User: The target is the calponin-homology (CH) domain of Dictyostelium discoideum gelation factor.

Target sequence: NSPKAALLEWVRKQVAPYKVVVNNFTDSWCDGRVLSALTDSLKPGVREMSTLTGDAVQDIDRSMDIALEEYEIPKIMDANDMNSLPDELSVITYVSYFRDYAL

Starting nanobody, numbered sequentially like the target: EVQLLESGGGEVQPGGSLRLSCAASGFKDDDYIDSWYRQAPGKQREWVSTINALGRQNYAESVKGRFTISRDNAKNTLYLQMSSLRAEDTAVYYCARFEEYYDDDFDDFRRVWGQGTLVTVKP

Predicted complex (target, then binder):
């Protein structure tokens, strides 16, 4: 089983309580719901899903800001880039920081 | 076989400029994420800047407006142009490449690190 499949399965486990579906490291991330759930999963309460606005770029950027503040995860990609069919390797790289924090 | 070699570090006065280079060799594909990190004495390694496969650049807030990352694909070389240097920029600077690694029928990811180049900004 590949490192990509393992990382995706880890994300699925983290976000399962939030009832968000994640299938890949591209279009599943565009609306900001997976990232927001993942962000909250590492420290419940820091990114409450009820505060999502439905503006994907705004929601992604807020989650990235929280991840920087709370987990020191660098903003290696722009929220606009994640919203508009993100580069798979960029998303994998970014998400790998979240898993590193949790270990 | 894969290797990243940094160069261009040295001593500089506050307000000065320096250009770091990172020569990449042995890499198979051209789909990767290149980054600069730095580590000051007694501190954890911190992210400085990233350039993705499409050429999109991102920077840590502390260096935004002063540092520029770039890549010359023909020379397989990553650069960090540093200007308006401050004492707090003193650190060993590392380049790193994150890529999909393909060994026969096996997919993997790896982050390859250089050995670092020292930048000292005199107080």
């Amino acid at each position: 089983n590949s490192p990509k499949a393992a990382l995706l399965e880890w994300v699925r486990k983290q976000v399962a309580p939030y009832k968000v579906v994640v299938n890949n490291f591209t279009d599943s991330w565009c609306d900001g719901r997976v990232l927001s759930a993942l962000t909250d999963s590492l420290k419940p309460g820091v990114r409450e899903m009820s505060t999502l606005t439905g503006d994907a770029v705004q929601d992604i950027d807020r989650s990235m800001d929280i991840a920087l503040e709370e987990y020191e995860i660098p903003k290696i990609m722009d929220a606009n880039d994640m919203n508009s069919l993100p580069d798979e390797l960029s998303v994998i790289t970014y998400v790998s920081y979240f898993r590193d924090y949790a270990l | 076989e894969v290797q990243l070699l940094e160069s261009g570090g040295g001593e500089v006065q506050p307000g000065g400029s320096l250009r770091l280079s990172c020569a990449a060799s042995g890499f198979k594909d051209d789909d990767y994420i290149d980054s600069w990190y730095r580590q000051a004495p007694g501190k954890q390694r911190e992210w400085v800047s990233t350039i993705n496969a499409l050429g999109r650049q991102n920077y840590a807030e502390s260096v935004k407006g002063r540092f520029t990352i770039s890549r010359d694909n023909a020379k397989n070389t990553l650069y960090l142009q540093m200007s308006s240097l401050r004492a707090e920029d003193t650190a060993v600077y590392y380049c790193a490449r994150f890529e999909e690694y393909y060994d026969d029928d096996f997919d993997d990811f790896r982050r390859v690190w250089g050995q670092g180049t020292l930048v000292t900004v005199k107080p």

Expert: All structures and outcomes here are computed predictions, with no experimental check.

User: What does Asn58Glu/Phe109Thr do to the nanobody?

Expert: Asn58 in CDR2 lies against target Ile76 and Met77 and hydrogen-bonds to Asp78, while Phe109 in CDR3 contacts target Pro3, Lys4 and Ile92. The variant is a far poorer predicted binder, with no reliable docked arrangement. Repulsion from Asp78 or loss of the aromatic ring could be responsible, but the pair cannot separate them.

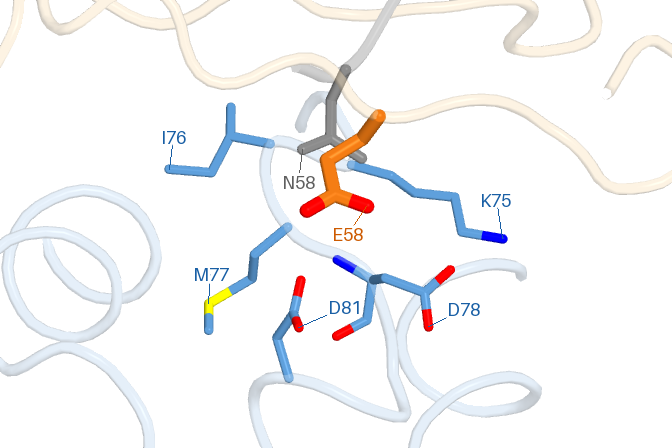
Asn58Glu near target Ile76, Met77 and Asp78, with the old side chain gray, the new one orange and target residues blue. These views use one predicted model apiece and draw its polar contacts as dashes; a bond that most other predictions lack is treated as absent in the text.

User: And Glu100Thr/Phe109Glu?

Expert: Binder Glu100 in CDR3 sits near the like-charged target Glu88, and Phe109 covers the target's Pro3 and Ile92 patch. This pair is expected to hurt badly, and its placement is also uncertain. Putting a charge on that largely nonpolar patch probably outweighs any relief of repulsion.

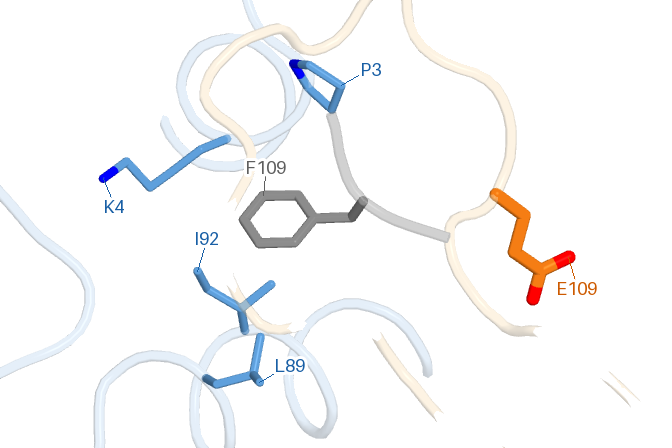
Phe109Glu, overlaid on the earlier pose, with target Pro3, Lys4, Leu89 and Ile92.

User: What about Thr50Ile?

Expert: Thr50 in CDR2 rests on target Ile76. Predicted binding is about the same. Isoleucine keeps that contact, while binder Asn58 trades its hydrogen bond to target Asp78 for one to the Ile76 backbone. Extra hydrophobic bulk seems to add little here.

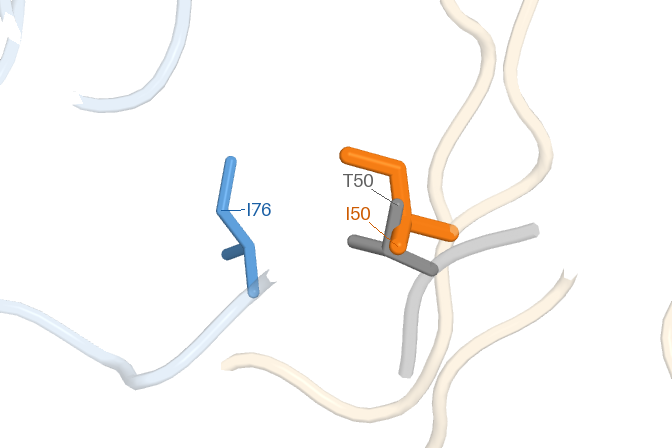
Thr50Ile beside target Ile76.

User: How does Asp108Val fare?

Expert: Asp108 in CDR3 lies against target Pro3. The mutation is expected neither to help nor to hurt. Valine only grazes Pro3, suggesting that this contact contributes little.

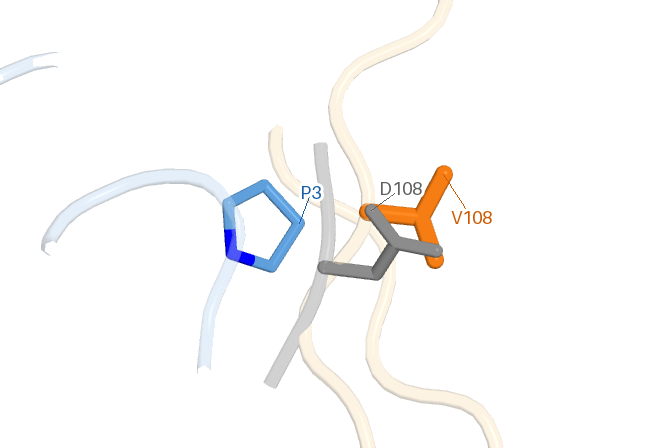
Asp108Val beside target Pro3.

User: And Asn58Lys?

Expert: Asn58 touches target Ile76 and Met77 and hydrogen-bonds to Asp78. The variant is a comparable predicted binder. Lysine keeps the packing and forms salt bridges with target Asp78 and Asp81, but the cost of desolvating and ordering a flexible charged chain may cancel the gain.

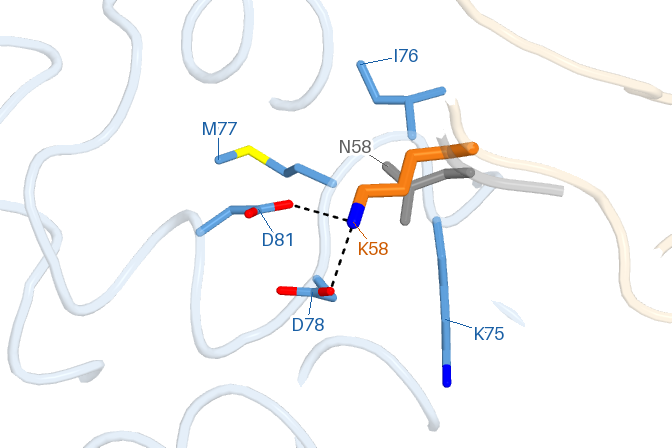
Asn58Lys with target Ile76, Met77, Asp78 and Asp81.

User: What happens with Arg56Gly?

Expert: Arg56 in CDR2 forms salt bridges with target Asp78 and Asp81. Predicted binding hardly changes, so the starting design remains the current lead. Glycine makes no lasting contact, implying that arginine's charge pairs bring little net benefit.

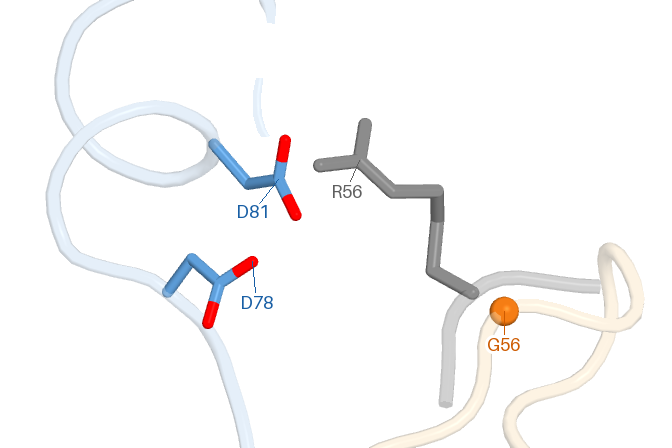
Arg56Gly near target Asp78 and Asp81.

User: What about Asp108Thr?

Expert: This again replaces the aspartate resting on target Pro3, and it is expected to make little difference. Like valine, threonine only brushes the proline, so the position appears tolerant.

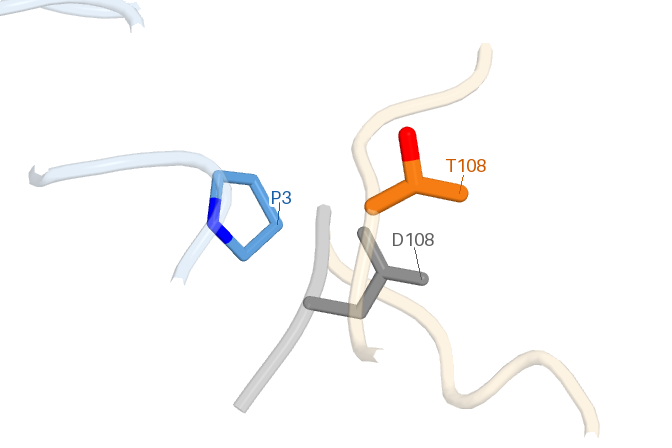
Asp108Thr beside target Pro3.

User: And Arg56Lys?

Expert: Arg56 pairs with target Asp78 and Asp81. Lysine is predicted to improve binding, and this variant becomes the current lead. Both salt bridges persist, while binder Tyr102 gains contact with target Pro3 and binder Arg111 hydrogen-bonds to the target Thr93 backbone. Since glycine is tolerated, the benefit may come from a subtly different overall fit more than from charge.

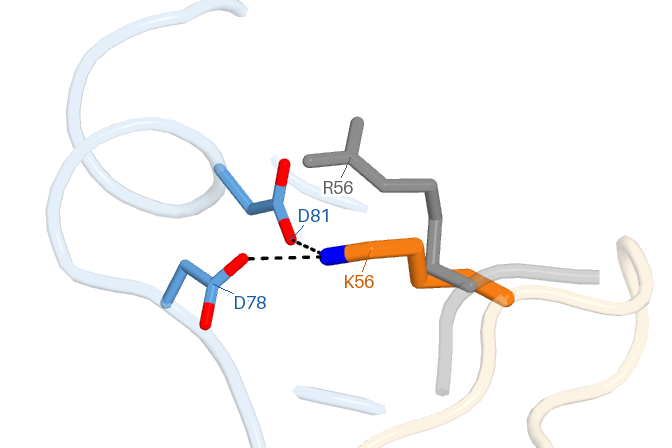
Arg56Lys with target Asp78 and Asp81.

User: On that background, what does Phe109Trp do?

Expert: Phe109 now sits among target Pro3, Lys4, Leu7 and Ile92. Tryptophan is predicted to impair binding severely. It touches the same residues, but the new Tyr102 and Arg111 contacts disappear, as does a salt bridge between binder Asp108 and target Arg99. The larger ring probably displaces neighboring parts of CDR3.

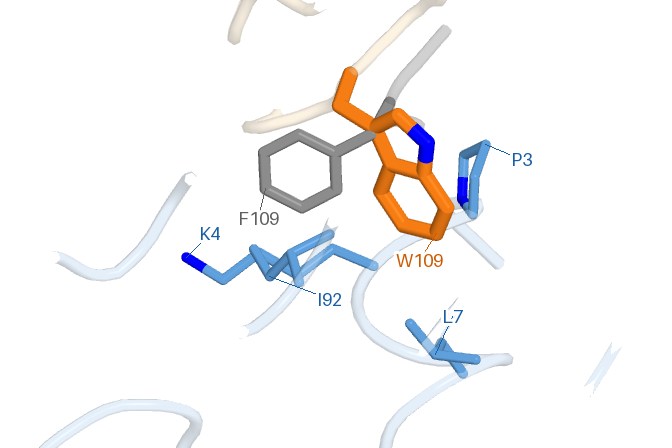
Phe109Trp, with the old binder overlaid on the new pose, among target Pro3, Lys4, Leu7 and Ile92.

User: How about Phe98Leu/Glu100Ser?

Expert: Phe98 in CDR3 spans target Leu89, Ile92, Thr93 and Ser96 along a helix, and binder Glu100 rests on target Pro3. The variant is a much poorer predicted binder. Leucine retains only Leu89, which serine just skims. Binder Ile33, Thr50 and Asn52 also lose their respective contacts with target Thr93, Ile76 and Ser90. Reduced coverage of the helix is a plausible cause, though either mutation could contribute.

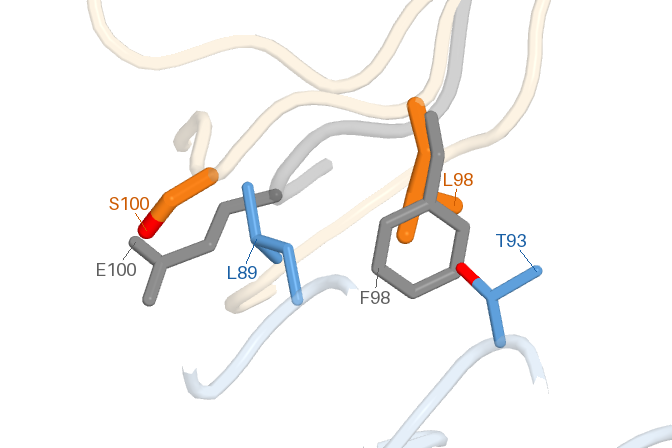
Phe98Leu/Glu100Ser, with the old binder overlaid on the new pose, near target Leu89 and Thr93.

User: And Phe98Tyr?

Expert: Phe98 covers that same helical face, from target Leu89 to Ser96. Adding a hydroxyl is expected to hurt greatly. Tyrosine keeps Leu89 and Thr93 and hydrogen-bonds to Ser96, but loses Ile92, and the hydrogen bonds from binder Asn52 to target Ser90 and binder Arg111 to target Thr93 break. Accommodating the hydroxyl probably shifts the ring, costing more than the new bond returns.

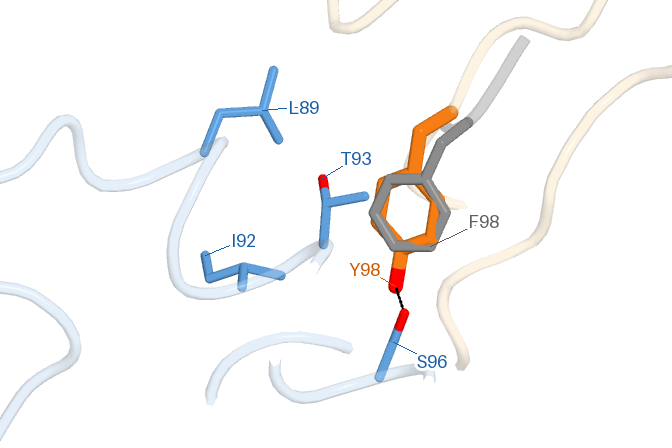
Phe98Tyr with target Leu89, Ile92, Thr93 and Ser96.

User: What does Ile33Arg do?

Expert: Ile33 in CDR1 leans on target Leu89 and Thr93. Arginine is predicted to impair binding sharply, and no dependable complex emerges. A long, charged side chain likely fits poorly against this mostly nonpolar spot.

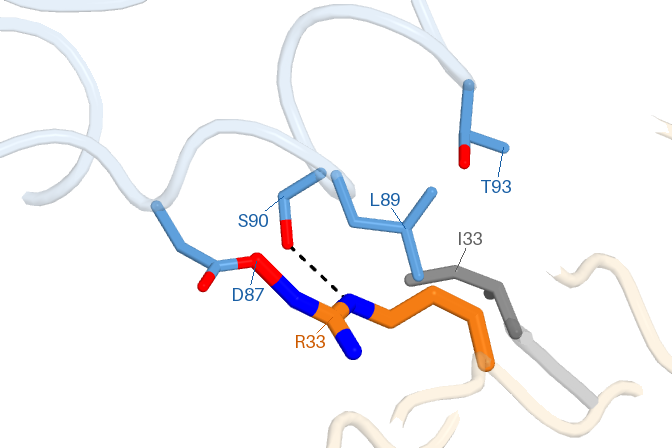
Ile33Arg near target Asp87, Leu89, Ser90 and Thr93.

User: What about Phe98Ile?

Expert: The original ring reaches target Leu89, Ile92, Thr93 and Ser96. The variant is a poorer predicted binder. Isoleucine contacts only Thr93, and binder Arg111 loses its bond to that residue's backbone. Hydrophobicity alone apparently cannot replace the reach of a flat ring.

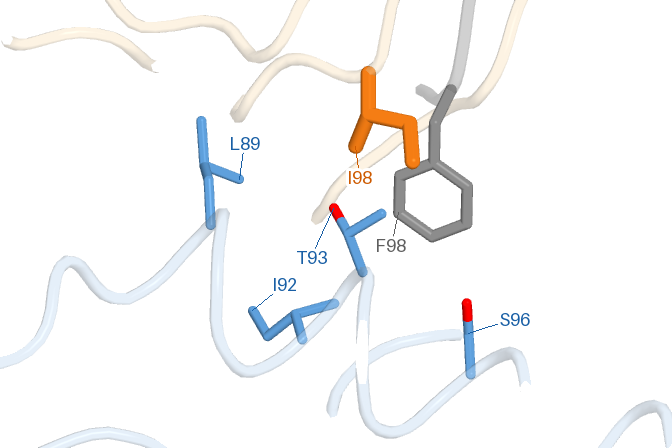
Phe98Ile with target Leu89, Ile92, Thr93 and Ser96.

User: And Tyr32Ile?

Expert: Tyr32 in CDR1 makes only glancing contact with target Leu89. The mutation is expected to hurt substantially. Isoleucine touches Leu89 just as lightly, but binder Asp31 comes near the like-charged target Asp87, and the bond from binder Arg111 to target Thr93 is lost. Tyrosine may help by holding the binder's loops in place.

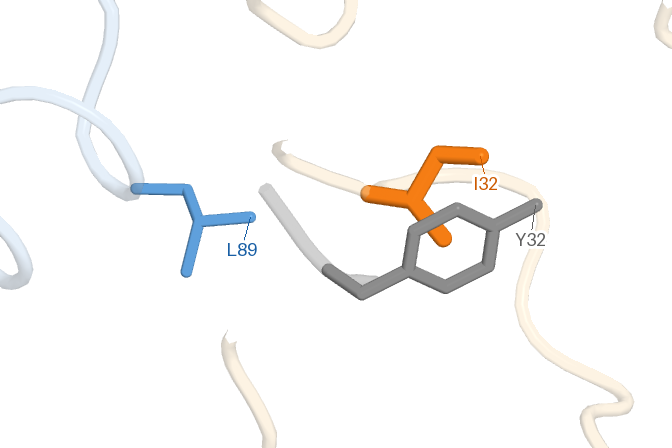
Tyr32Ile near target Leu89.

User: How does Asp107Pro fare?

Expert: Asp107 in CDR3 lies against target Pro3. This variant is a better predicted binder and becomes the current lead, retaining Lys56. Proline keeps the Pro3 contact, while binder Ile33 and Arg111 lose their contacts with target Thr93. The contacts do not explain the gain, though proline may stiffen the loop in a suitable shape.

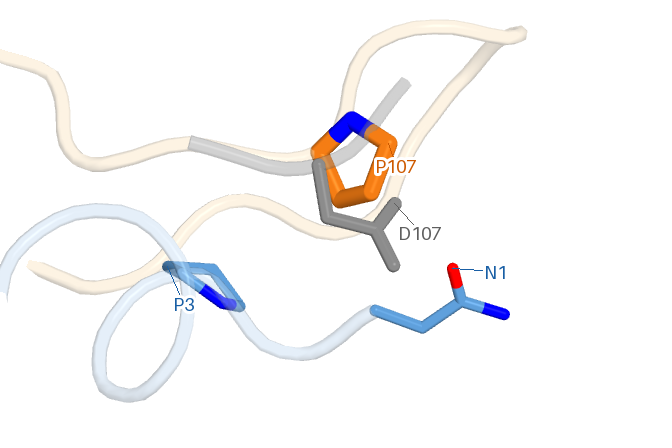
Asp107Pro with target Asn1 and Pro3.

User: What happens with Ile33Val/Arg111Phe?

Expert: Ile33 now touches target Leu89 and Ser90. Arg111 in CDR3 hydrogen-bonds to target Ser96, lies against Tyr97 and forms a salt bridge with target Asp100. The pair is expected to help, and both mutations join the current lead. Val33 contacts target Leu89 and Thr93, and Phe111 covers Thr93 and Tyr97. Nonpolar packing may suit this helix better than arginine's polar links, but neither mutation can be credited alone.

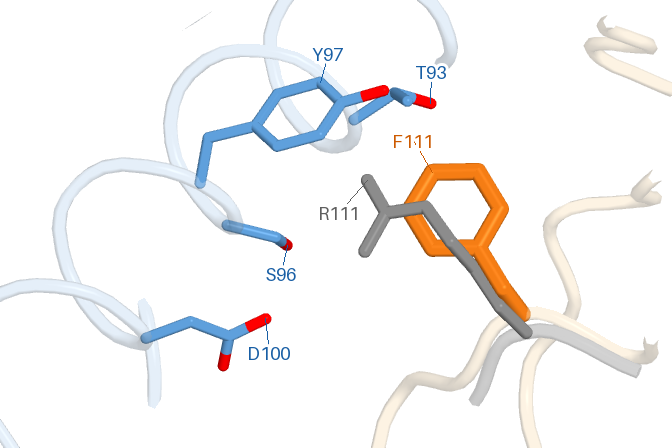
Arg111Phe with target Thr93, Ser96, Tyr97 and Asp100.

User: And Ala53Tyr/Phe98Met?

Expert: Ala53 in CDR2 scarcely reaches target Asp87, while Phe98 still spans target Leu89, Ile92, Thr93 and Ser96. The pair is predicted to impair binding heavily. Tyrosine settles against Asp87, but methionine holds only Thr93, and binder Asn52 loses its hydrogen bond to target Ser90. Losing the Phe98 ring is the likelier cause given the other substitutions there, although Tyr53 may contribute.

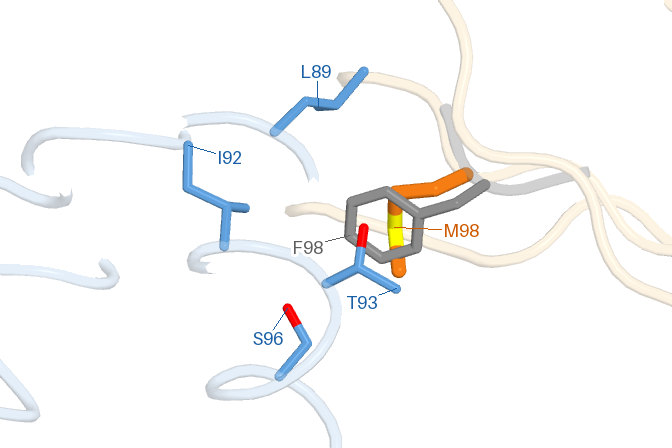
Phe98Met with target Leu89, Ile92, Thr93 and Ser96.

User: What about Glu100Ile/Phe111Val?

Expert: Binder Glu100 rests on target Pro3, and Phe111 on target Thr93 and Tyr97. The variant is a far poorer predicted binder. Ile100 keeps Pro3 and binder Lys56 adds packing against target Asp81, but Val111 loses Thr93 and hardly reaches Tyr97. Valine is probably too short, though its effect cannot be separated from that of Ile100.

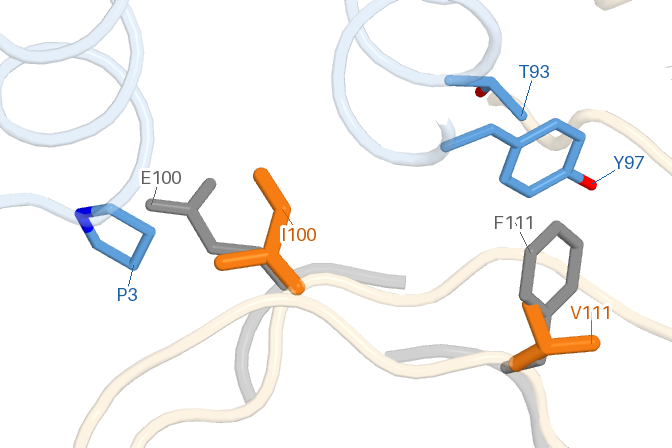
Glu100Ile/Phe111Val with target Pro3, Thr93 and Tyr97.

User: And Tyr32Arg?

Expert: Tyr32 only brushes target Leu89. Arginine is expected to hurt, so the current lead stands. Its contact with Leu89 is equally faint, which leaves the result unexplained but fits a structural role for tyrosine.

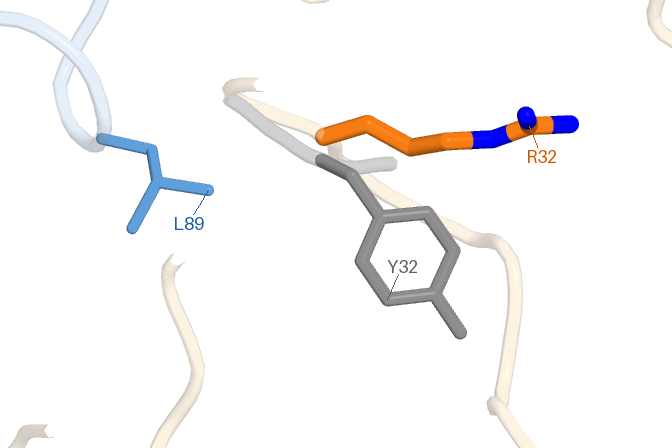
Tyr32Arg near target Leu89.

User: Which design comes out best, and what does this target want from a binder?

Expert: The best carries Ile33Val/Arg56Lys/Asp107Pro/Arg111Phe. It is a far better predicted binder than the starting nanobody, with a confidently modelled interface.

Its sequence: EVQLLESGGGEVQPGGSLRLSCAASGFKDDDYVDSWYRQAPGKQREWVSTINALGKQNYAESVKGRFTISRDNAKNTLYLQMSSLRAEDTAVYYCARFEEYYDDDFPDFRFVWGQGTLVTVKP

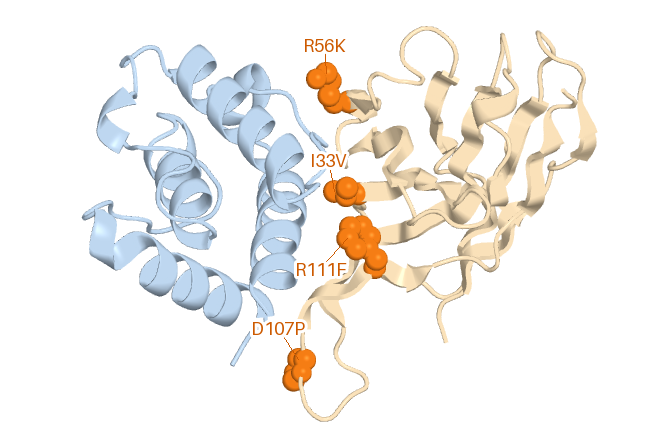
The whole final complex, with the target pale blue, the binder pale orange and side chains that differ from the start as orange spheres.

The predictions favor closely fitted nonpolar side chains along the target helix from Leu89 to Tyr97 and the adjoining patch at Pro3, Lys4 and Leu7. Binder Phe98 and Phe109 appear central, since every variant replacing either fares worse, even with another aromatic. Val33 and Phe111 are favored as a pair on the same helix, and proline is preferred at binder position 107, beside target Pro3.

Along the target loop from Pro74 to Asp78, binder Trp47, Thr50 and Asn58 supply packing, and lysine is preferred at position 56, facing target Asp78 and Asp81. Binder Tyr37 and Asn52 hydrogen-bond to target Tyr97 and Ser90 respectively, though they, like Trp47, are untested by mutation. Binder positions 50, 58 and 108 tolerate the single substitutions tried, without predicted gain.

The predictions also favor keeping binder Tyr32 despite its slight contact, and avoiding arginine at 33 and extra bulk at 98 or 109. On the weaker evidence of paired mutations, they discourage acidic residues at 58 or 109 and a small side chain at 111. Overall, they reward a good fit in shape more than an added hydrogen bond or salt bridge.